Mutations in a helical minibinder directed at an aldehyde dehydrogenase

The site on this target, an aldehyde dehydrogenase family protein from Actinomycetota, poses a problem of mixed chemistry. Acidic and basic side chains lie among aromatic and aliphatic ones on several helices and a loop, so a binder must cover nonpolar surface without stranding nearby charges. All structures and binding outcomes below come from computational prediction, not measurement.

Target sequence: MSRRSLVAKTYKLYLGGAFVRSESGRSDPATDHAGAHLANVPRSSRKDVRDAVKAARGGFGGWSKRTAYNRGQVLYRFAEALESRSDELARAAVAQRDASLAEARAELGAAVDLLVHYAGWTDKLSVVMGGINPVAGPHLSFSTPEPTGVVAVLAPDEPDVLGLVREIAPVLAAGNTVVAILSRRWPLRGLDLGEVAGVSDVPAGALNLLCGRMDELLAPLCGHRDVNAIVDATGDPSLAVTIDELASETVKRVSRPTPDTDPLSRLEAVMELKTAWHPVGT

The starting binder has 68 residues, forming two helices joined by a loop: SERFRRYIERNIEDLIEFLIEYLEKIAKNDGLSPEAKEFMIENLVSQFMEAIKRSIYNLVLFDLRRRR

Backbone model:
């Protein structure tokens, strides 16, 4: 196959429903499995992180107020949009990571299936996580699950699409907005998910995608007072210490799911139960 | 389709399993009057049936759009 110019596509951050350059104007090279140059990607600044959190906070009210049914419809459309680009993204994994095409196709199929699965969970949340709690006496306790707010998601390096979707899907399904730091090694396909979200019904500010250097991004993101929870899927113990220190300063929850972590546990980590008491009988 | 069948089966099995767990918790709670148990069971079943209905409608719509 003839070599094409790799500099024809400009990669941008996806913040507030828009594609933006890094405020810093800096970029880093993205290379393939053999070290060959693929593209330059934006190197997010502290201001880019703050802008992403501001966009996520600004979008939270609208996203969380949607009915569970409507959030489910949005996630189904996101799954449809991802599926329509799944062959392109699978071939990109072959070119970038030297993945087998069969494994890359299975990855994209699994990512689509996860979005469909979590779209279905929006209808289950109040029944599974809340509902009427039996208590002794003349009262019933009613619990209603609510989203925690703005959730920082620190994606694993691999797999770069499935690993990202596995973590953002439950966060969105629960009614939170997301600020994600993409794969450190393989950021290009995660940046392409901004285009997938952009042609779907995902509202502005619900999903925000950053890339850059972790040592520059952790403090402004994980220490931000408007970030309510952190999902650390990096699997990196050296980062975990720094993340925990930053999170403790503002009293936010940190979860560290693995690929085996079940959907209910992922949802519970980013939701709060609101309890009310109601008299029963005469 | 086989994929659509799997989506339906997974969704319904999850809801049934949770329904059974909650019904068992209500039945075993000696602190509740029979009237309170009946109210809770009726409410719970109604919520699960609504969740099943909405999930099926959404999955059917998703599958139809994928067929082109």

The model cannot place this starting binder reliably on the target. Every mutation is in the binder, and each variant is compared with the parent sequence, the best design up to that point.

(1) Phe39→Leu, Leu59→Phe and Arg65→Ile all fall in helix 2, where no contacts can yet be assigned. The predicted consequence for complex formation is a loss, and the parent sequence stays. The variant also lacks a dependable placement, so no contacts are available to explain the result.

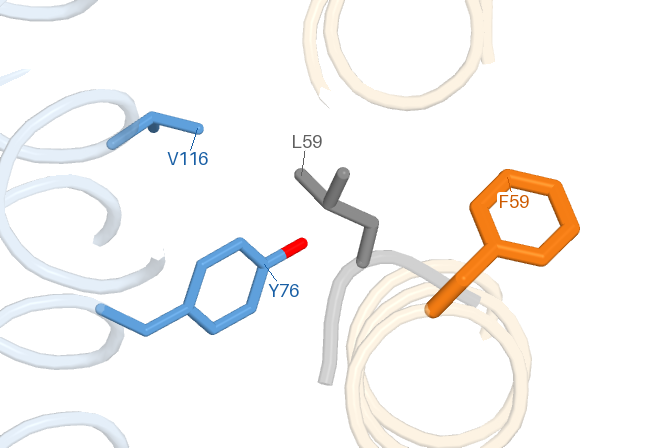
Leu59→Phe near target Tyr76 and Val116, with the old side chain in gray, the new one in orange and target residues in blue. Throughout, dashed lines are the polar contacts of just the one model drawn; the text goes by what most predictions agree on, which may be fewer bonds.

(2) Arg3→Lys and Tyr22→Lys alter helix 1 of the still unplaced binder. They leave it a stronger binder by prediction, and both are carried forward. An interface now appears: Lys3 forms a salt bridge with target Asp113, while Lys22 lies against target Val128 and hydrogen-bonds to the Gly130 backbone. Lysine suits the latter spot, offering a hydrocarbon stem for valine and an amine for a backbone carbonyl. The pair may anchor the helix at two distant points, but their contributions cannot be separated.

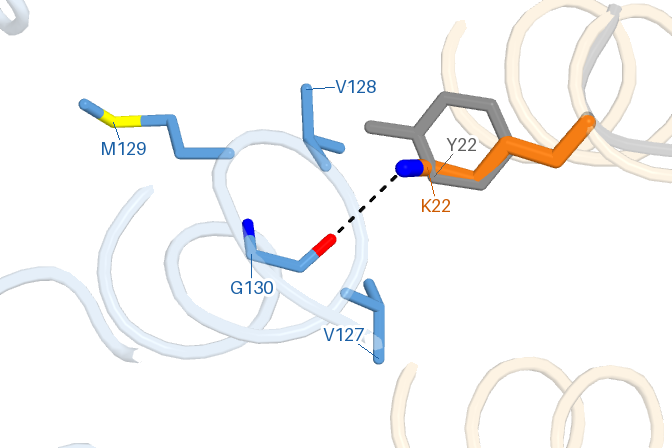
Tyr22→Lys beside target Val127, Val128, Met129 and Gly130.

(3) Tyr7→Phe, Leu32→Arg and Phe62→Leu are combined. Tyr7 hydrogen-bonds to target Asp113 and rests on Val116, Leu32 in the loop meets target Pro134, and Phe62 in helix 2 covers target Tyr76, Ala79, Glu80 and Val116. Following these mutations, predicted binding is greatly reduced, and they are discarded. No reliable binding mode remains. Removing the polar partner of Asp113, putting a charge against proline and losing an aromatic face are all plausible causes.

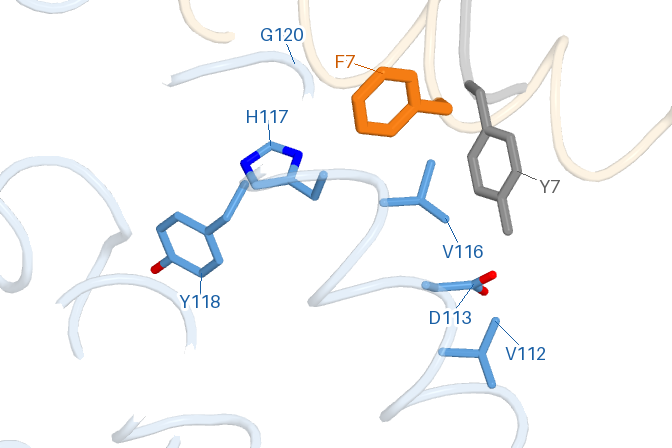
Tyr7→Phe with target Val112, Asp113, Val116, His117, Tyr118 and Gly120.

(4) Arg65→Leu replaces a helix 2 residue that forms a salt bridge with target Glu80, although it also sits near the like charge of target Arg77. As far as modelled binding goes, the mutation is detrimental and is not kept. The binder's position becomes uncertain. Leucine cannot pair with a carboxylate, so the salt bridge is probably worth more than any relief from repulsion.

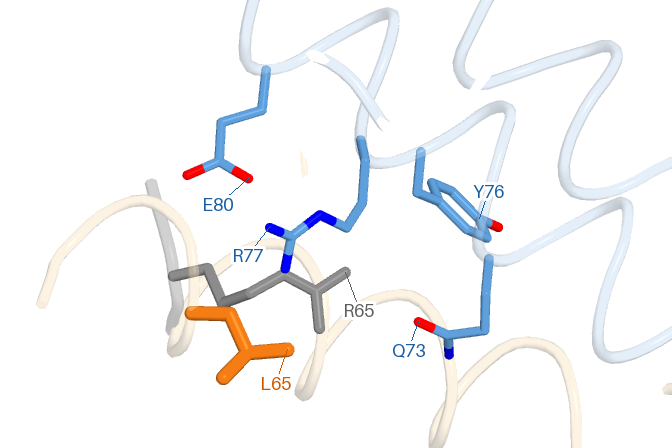
Arg65→Leu, laid onto the parent's pose, with target Gln73, Tyr76, Arg77 and Glu80.

(5) Lys3→Arg, Arg10→Gly and Ser55→Ala come together. Lys3 pairs with target Asp113, Arg10 leans on target His117, and Ser55 only grazes target Tyr76, Gly120 and Asp123. In short, the prediction is likely worse binding, and the parent stands. The variant has no well-defined placement. Glycine is a reasonable suspect, since it removes the side chain facing His117 and tends to destabilize helices, but it is not tested alone.

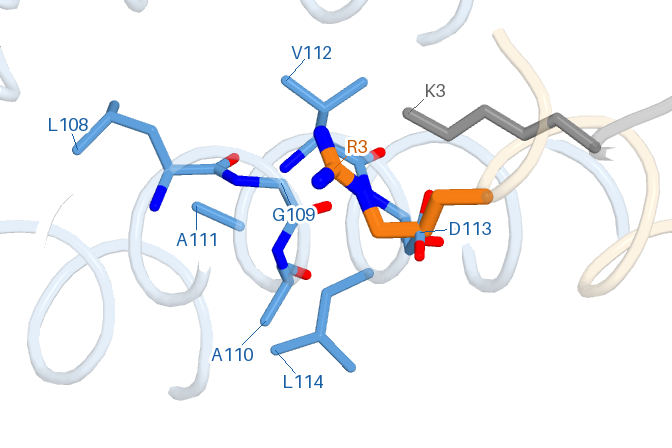
Lys3→Arg, superimposed on the parent's pose, beside target Leu108 through Leu114, including Asp113.

(6) Phe62→Trp enlarges the ring that covers target Tyr76, Ala79, Glu80 and Val116. The computed effect on complex formation is a loss, so phenylalanine stays. The model no longer settles on a bound arrangement, which suggests that the two-ring indole fits this patch less well than a single ring.

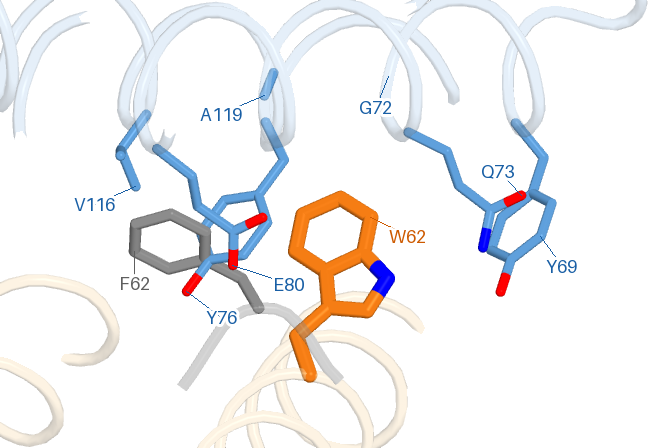
Phe62→Trp among target Tyr69, Gly72, Gln73, Tyr76, Glu80, Val116 and Ala119.

(7) Asp14→Glu lengthens a helix 1 side chain that forms a salt bridge with target Lys124. This leaves a much stronger predicted binder, which becomes the parent sequence. Glu14 keeps the salt bridge and adds a hydrogen bond to target His117. Binder Asn11 and Phe39 gain packing against target Lys124 and Ile132, respectively, while binder Asn58 loses a hydrogen bond to target Tyr69. The extra methylene probably lets one carboxylate reach two partners, and glutamate also favors helices more than aspartate does.

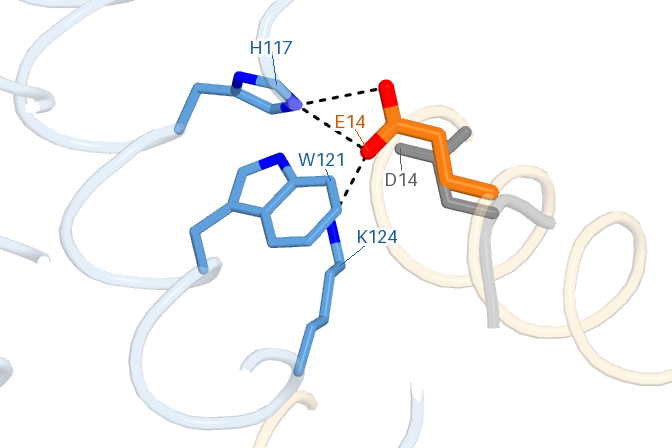
Asp14→Glu with target His117, Trp121 and Lys124.

(8) Leu15→Gln and Asn29→Gln affect a helix 1 residue resting on target Lys124 and a loop residue that brushes target Pro134. After these mutations, computed binding is reduced, and neither is retained. Gln15 meets target Trp121 and hydrogen-bonds to Lys124 and the Gly120 backbone, while Gln29 makes no lasting contact. Binder Asn11 switches from target Lys124 to His117, and binder Arg10 loses its packing on His117. The new hydrogen bonds may not repay this rearrangement or the cost of burying an amide.

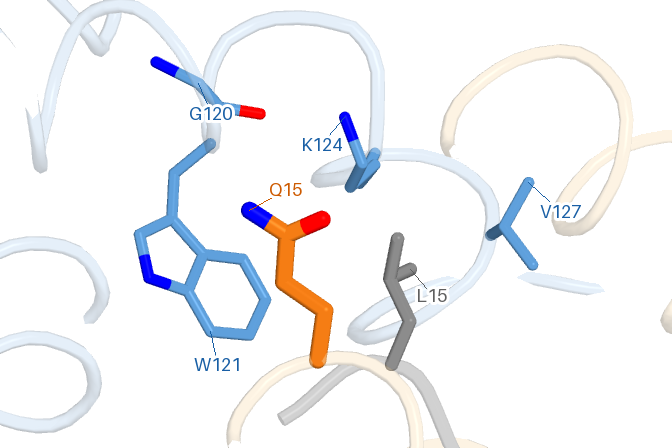
Leu15→Gln with target Gly120, Trp121, Lys124 and Val127.

(9) Tyr7→Ala, Lys22→Phe and Tyr57→Ser are combined. Tyr7 engages target Asp113 and Val116, Lys22 meets the side chain and backbone of target Val128, and Tyr57 in helix 2 has no persistent partner. For predicted binding, the set is highly detrimental and is dropped. The binder cannot be placed with confidence. Neither alanine nor phenylalanine has a hydrogen-bonding side chain, so helix 1 probably loses two anchors at once.

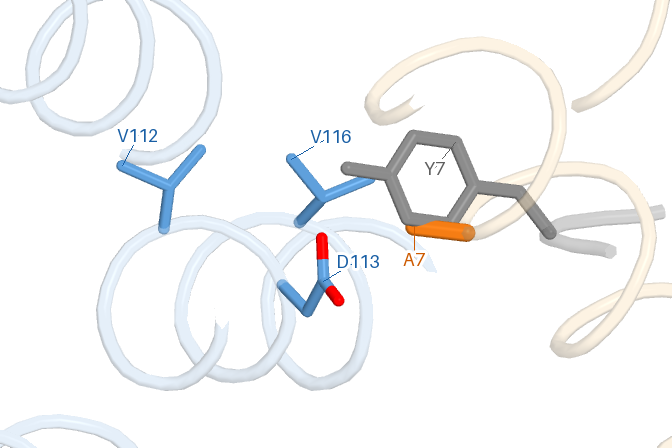
Tyr7→Ala facing target Val112, Asp113 and Val116.

(10) Tyr7→Arg, Glu24→Asp and Phe62→Tyr involve the partner of target Asp113 and Val116, a helix 1 residue outside the interface, and the ring over target Tyr76. The brief computational verdict is likely better binding, and all three enter the parent sequence. Arg7 forms a salt bridge with Asp113 while still lying on Val116. Tyr62 keeps the same neighbors as phenylalanine, and Asp24 remains clear of the target. Binder Phe39, Met40 and Asn58 lose contacts with target Leu140, Ile132 and Gln73, respectively. The new charge pair is an appealing explanation, though this variant does not isolate it.

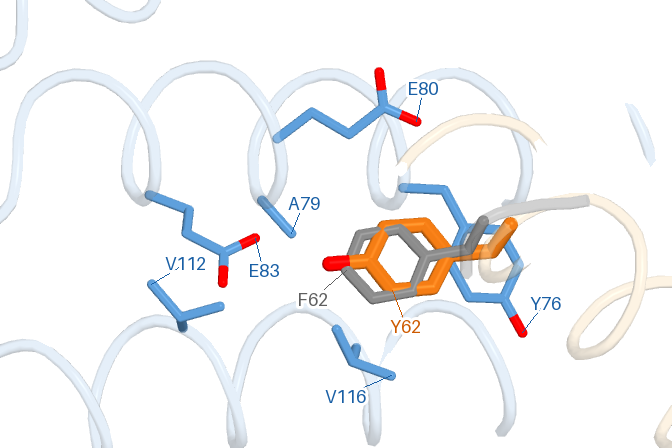
Phe62→Tyr with target Tyr76, Ala79, Glu80, Glu83, Val112 and Val116.

(11) Leu44→Thr and Phe48→His make helix 2 more polar. Leu44 has no stable target contact, whereas Phe48 lies against target Val127. The expected result for complex formation is a loss, and the parent is unchanged. His48 still meets Val127, Thr44 gains no partner, and binder Lys22 adds hydrogen bonds to the target backbone at Val127 and Gly130. Histidine may cover valine less favorably, or threonine may weaken the binder's own helical packing.

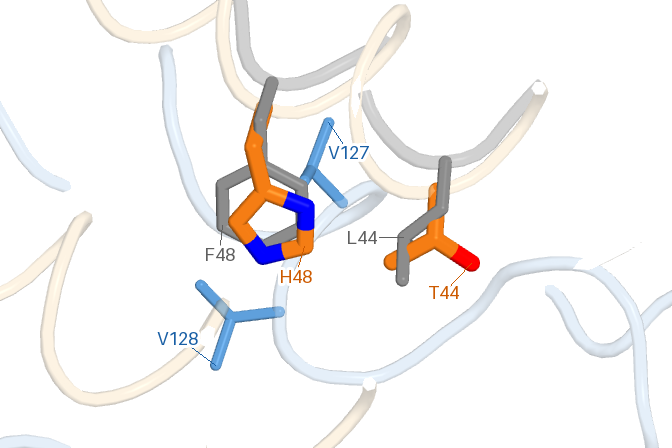
Phe48→His and Leu44→Thr near target Val127 and Val128.

(12) Gln47→Ala, Ile52→Ala and Ser55→Val also lie in helix 2. Gln47 skims target Val127, Ile52 has no regular partner, and Ser55 just reaches target Asp123. They leave a much weaker binder in the model and are rejected. Ala47 still skims Val127, Ala52 stays out of contact, and Val55 packs against target Lys124. Other contacts are gained too, so the interface does not explain the decline. Shortening Ile52 may loosen the binder's core, or branched Val55 may crowd the Lys124 region.

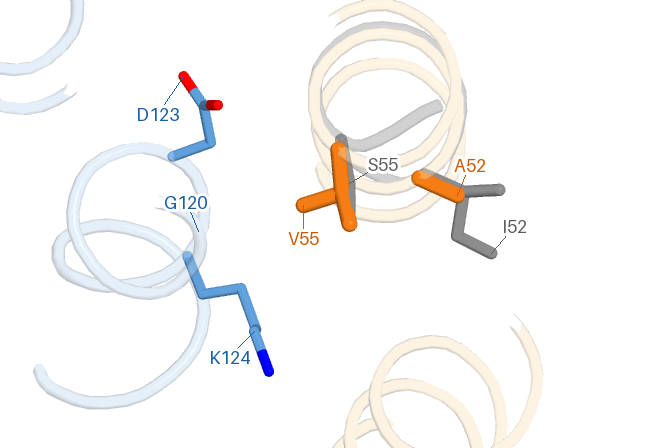
Ser55→Val and Ile52→Ala with target Gly120, Asp123 and Lys124.

(13) Glu42→Asp and Asn43→Tyr change neighbors in helix 2. Glu42 makes no sustained target contact, and Asn43 lightly touches target Ile132. With both mutations, predicted binding falls sharply, so the parent stays. No trustworthy placement survives. The sparse original contacts say little about why, although tyrosine may be too bulky beside the target loop and aspartate may weaken the helix.

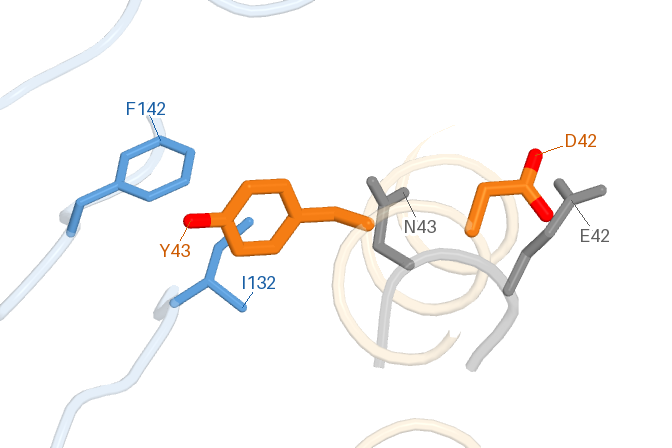
Asn43→Tyr and Glu42→Asp near target Ile132 and Phe142.

(14) Ala36→Met, Gln47→Ala and Tyr57→Gly alter helix 2 at three positions, of which only Gln47 reaches the target, faintly, at Val127. In terms of computed binding, the combination is strongly detrimental and is set aside. Met36 packs against target Leu140 and Ala47 against Val127, while Gly57 has no partner. On helix 1, however, Arg10 loses its packing on target His117 and Asn11 releases target Lys124. Glycine may destabilize helix 2, but Ala47, shared with variant 12, cannot be excluded as a cause.

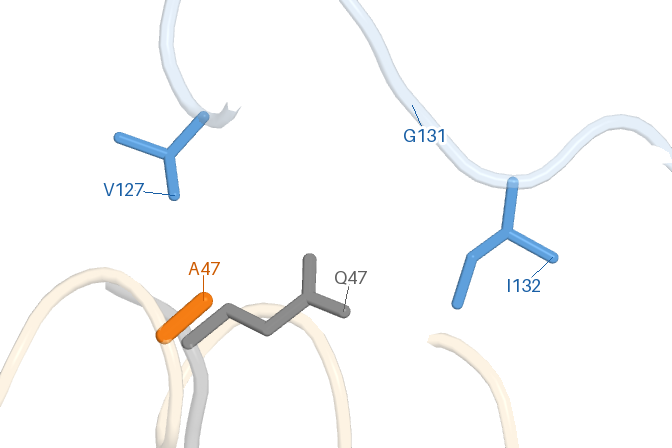
Gln47→Ala with target Val127, Gly131 and Ile132.

(15) Asn58→Lys replaces a helix 2 residue that touches target Tyr69 and Tyr76 and hydrogen-bonds to target Asp123. Put briefly, the model indicates likely worse binding, and asparagine is retained. Lys58 keeps both tyrosine contacts, reaches target Gln73 and Thr122, and forms a salt bridge with Asp123, while binder Arg54 loses its packing on that aspartate. Lysine may compete with Arg54, or its charge may be costly to bury here.

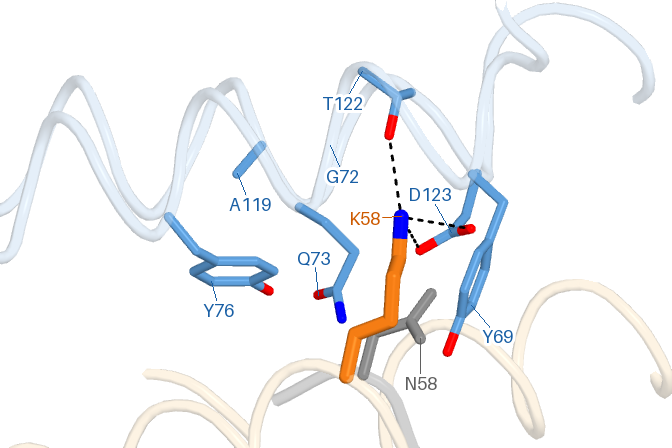
Asn58→Lys among target Tyr69, Gly72, Gln73, Tyr76, Ala119, Thr122 and Asp123.

(16) Arg7→Tyr and Tyr62→Trp change the residue paired with target Asp113 and the ring covering target Tyr76, Ala79, Glu80 and Val116. The modelled consequence for complex formation is a loss, and neither is adopted. Tyr7 offers Asp113 a hydrogen bond in place of the salt bridge. Trp62 hydrogen-bonds to the Tyr76 backbone but no longer packs against Ala79. Both may contribute, and the result agrees with tryptophan's showing in variant 6.

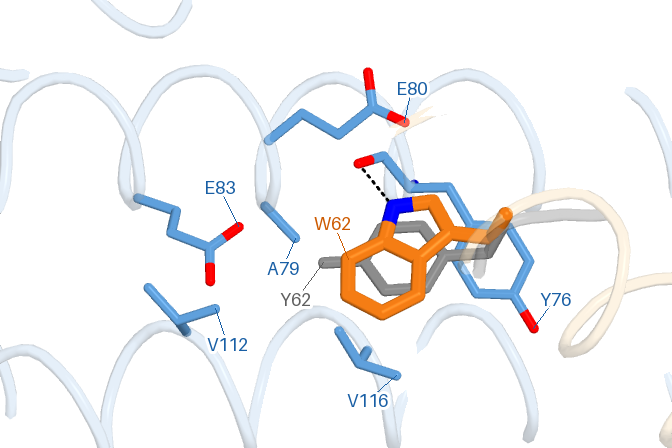
Tyr62→Trp with target Tyr76, Ala79, Glu80, Glu83, Val112 and Val116.

The best design overall is variant 10, carrying Arg3→Lys, Tyr7→Arg, Asp14→Glu, Tyr22→Lys, Glu24→Asp and Phe62→Tyr. It has a confidently modelled interface and is predicted to bind far better than the starting binder.

Final sequence: SEKFRRRIERNIEELIEFLIEKLDKIAKNDGLSPEAKEFMIENLVSQFMEAIKRSIYNLVLYDLRRRR

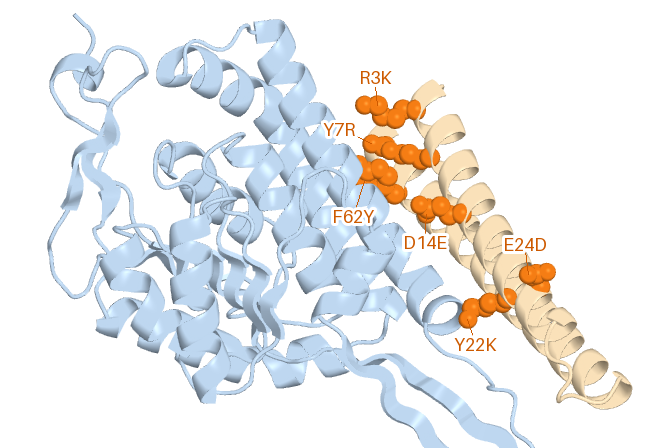
The whole final complex, with the target in pale blue, the binder in pale orange and side chains that differ from the start as orange spheres.

On binder helix 1, the predictions favor long side chains with charges complementary to the target. Glu14, which spans target His117 and Lys124, has the clearest support from a single mutation, and binder Arg10 and Asn11 engage the same two residues. Arg7 pairs with target Asp113 while covering Val116, and Lys22 meets both the side chain and backbone of target Val128.

On helix 2, they favor a single aromatic ring at position 62 over target Tyr76, a neutral amide at 58 beside target Asp123, and arginine at 65 for target Glu80. Binder Arg66 adds a salt bridge to target Glu83. Nonpolar residues complete the modelled interface: Leu15 on target Lys124, Phe18 on target Trp121, Val128 and Leu264, Phe48 and Ala51 on target Val127, and Leu32 and Met40 on target Pro134.

The predictions argue against tryptophan at binder position 62, lysine at 58 and leucine at 65. With less certainty, because these changes occur in combinations, they also disfavor nonpolar residues at 7 and 22, polar residues at 15, 32 and 48, tyrosine at 43, and glycine within either helix. Additional contacts alone do not ensure better predicted binding, particularly when they displace existing ones.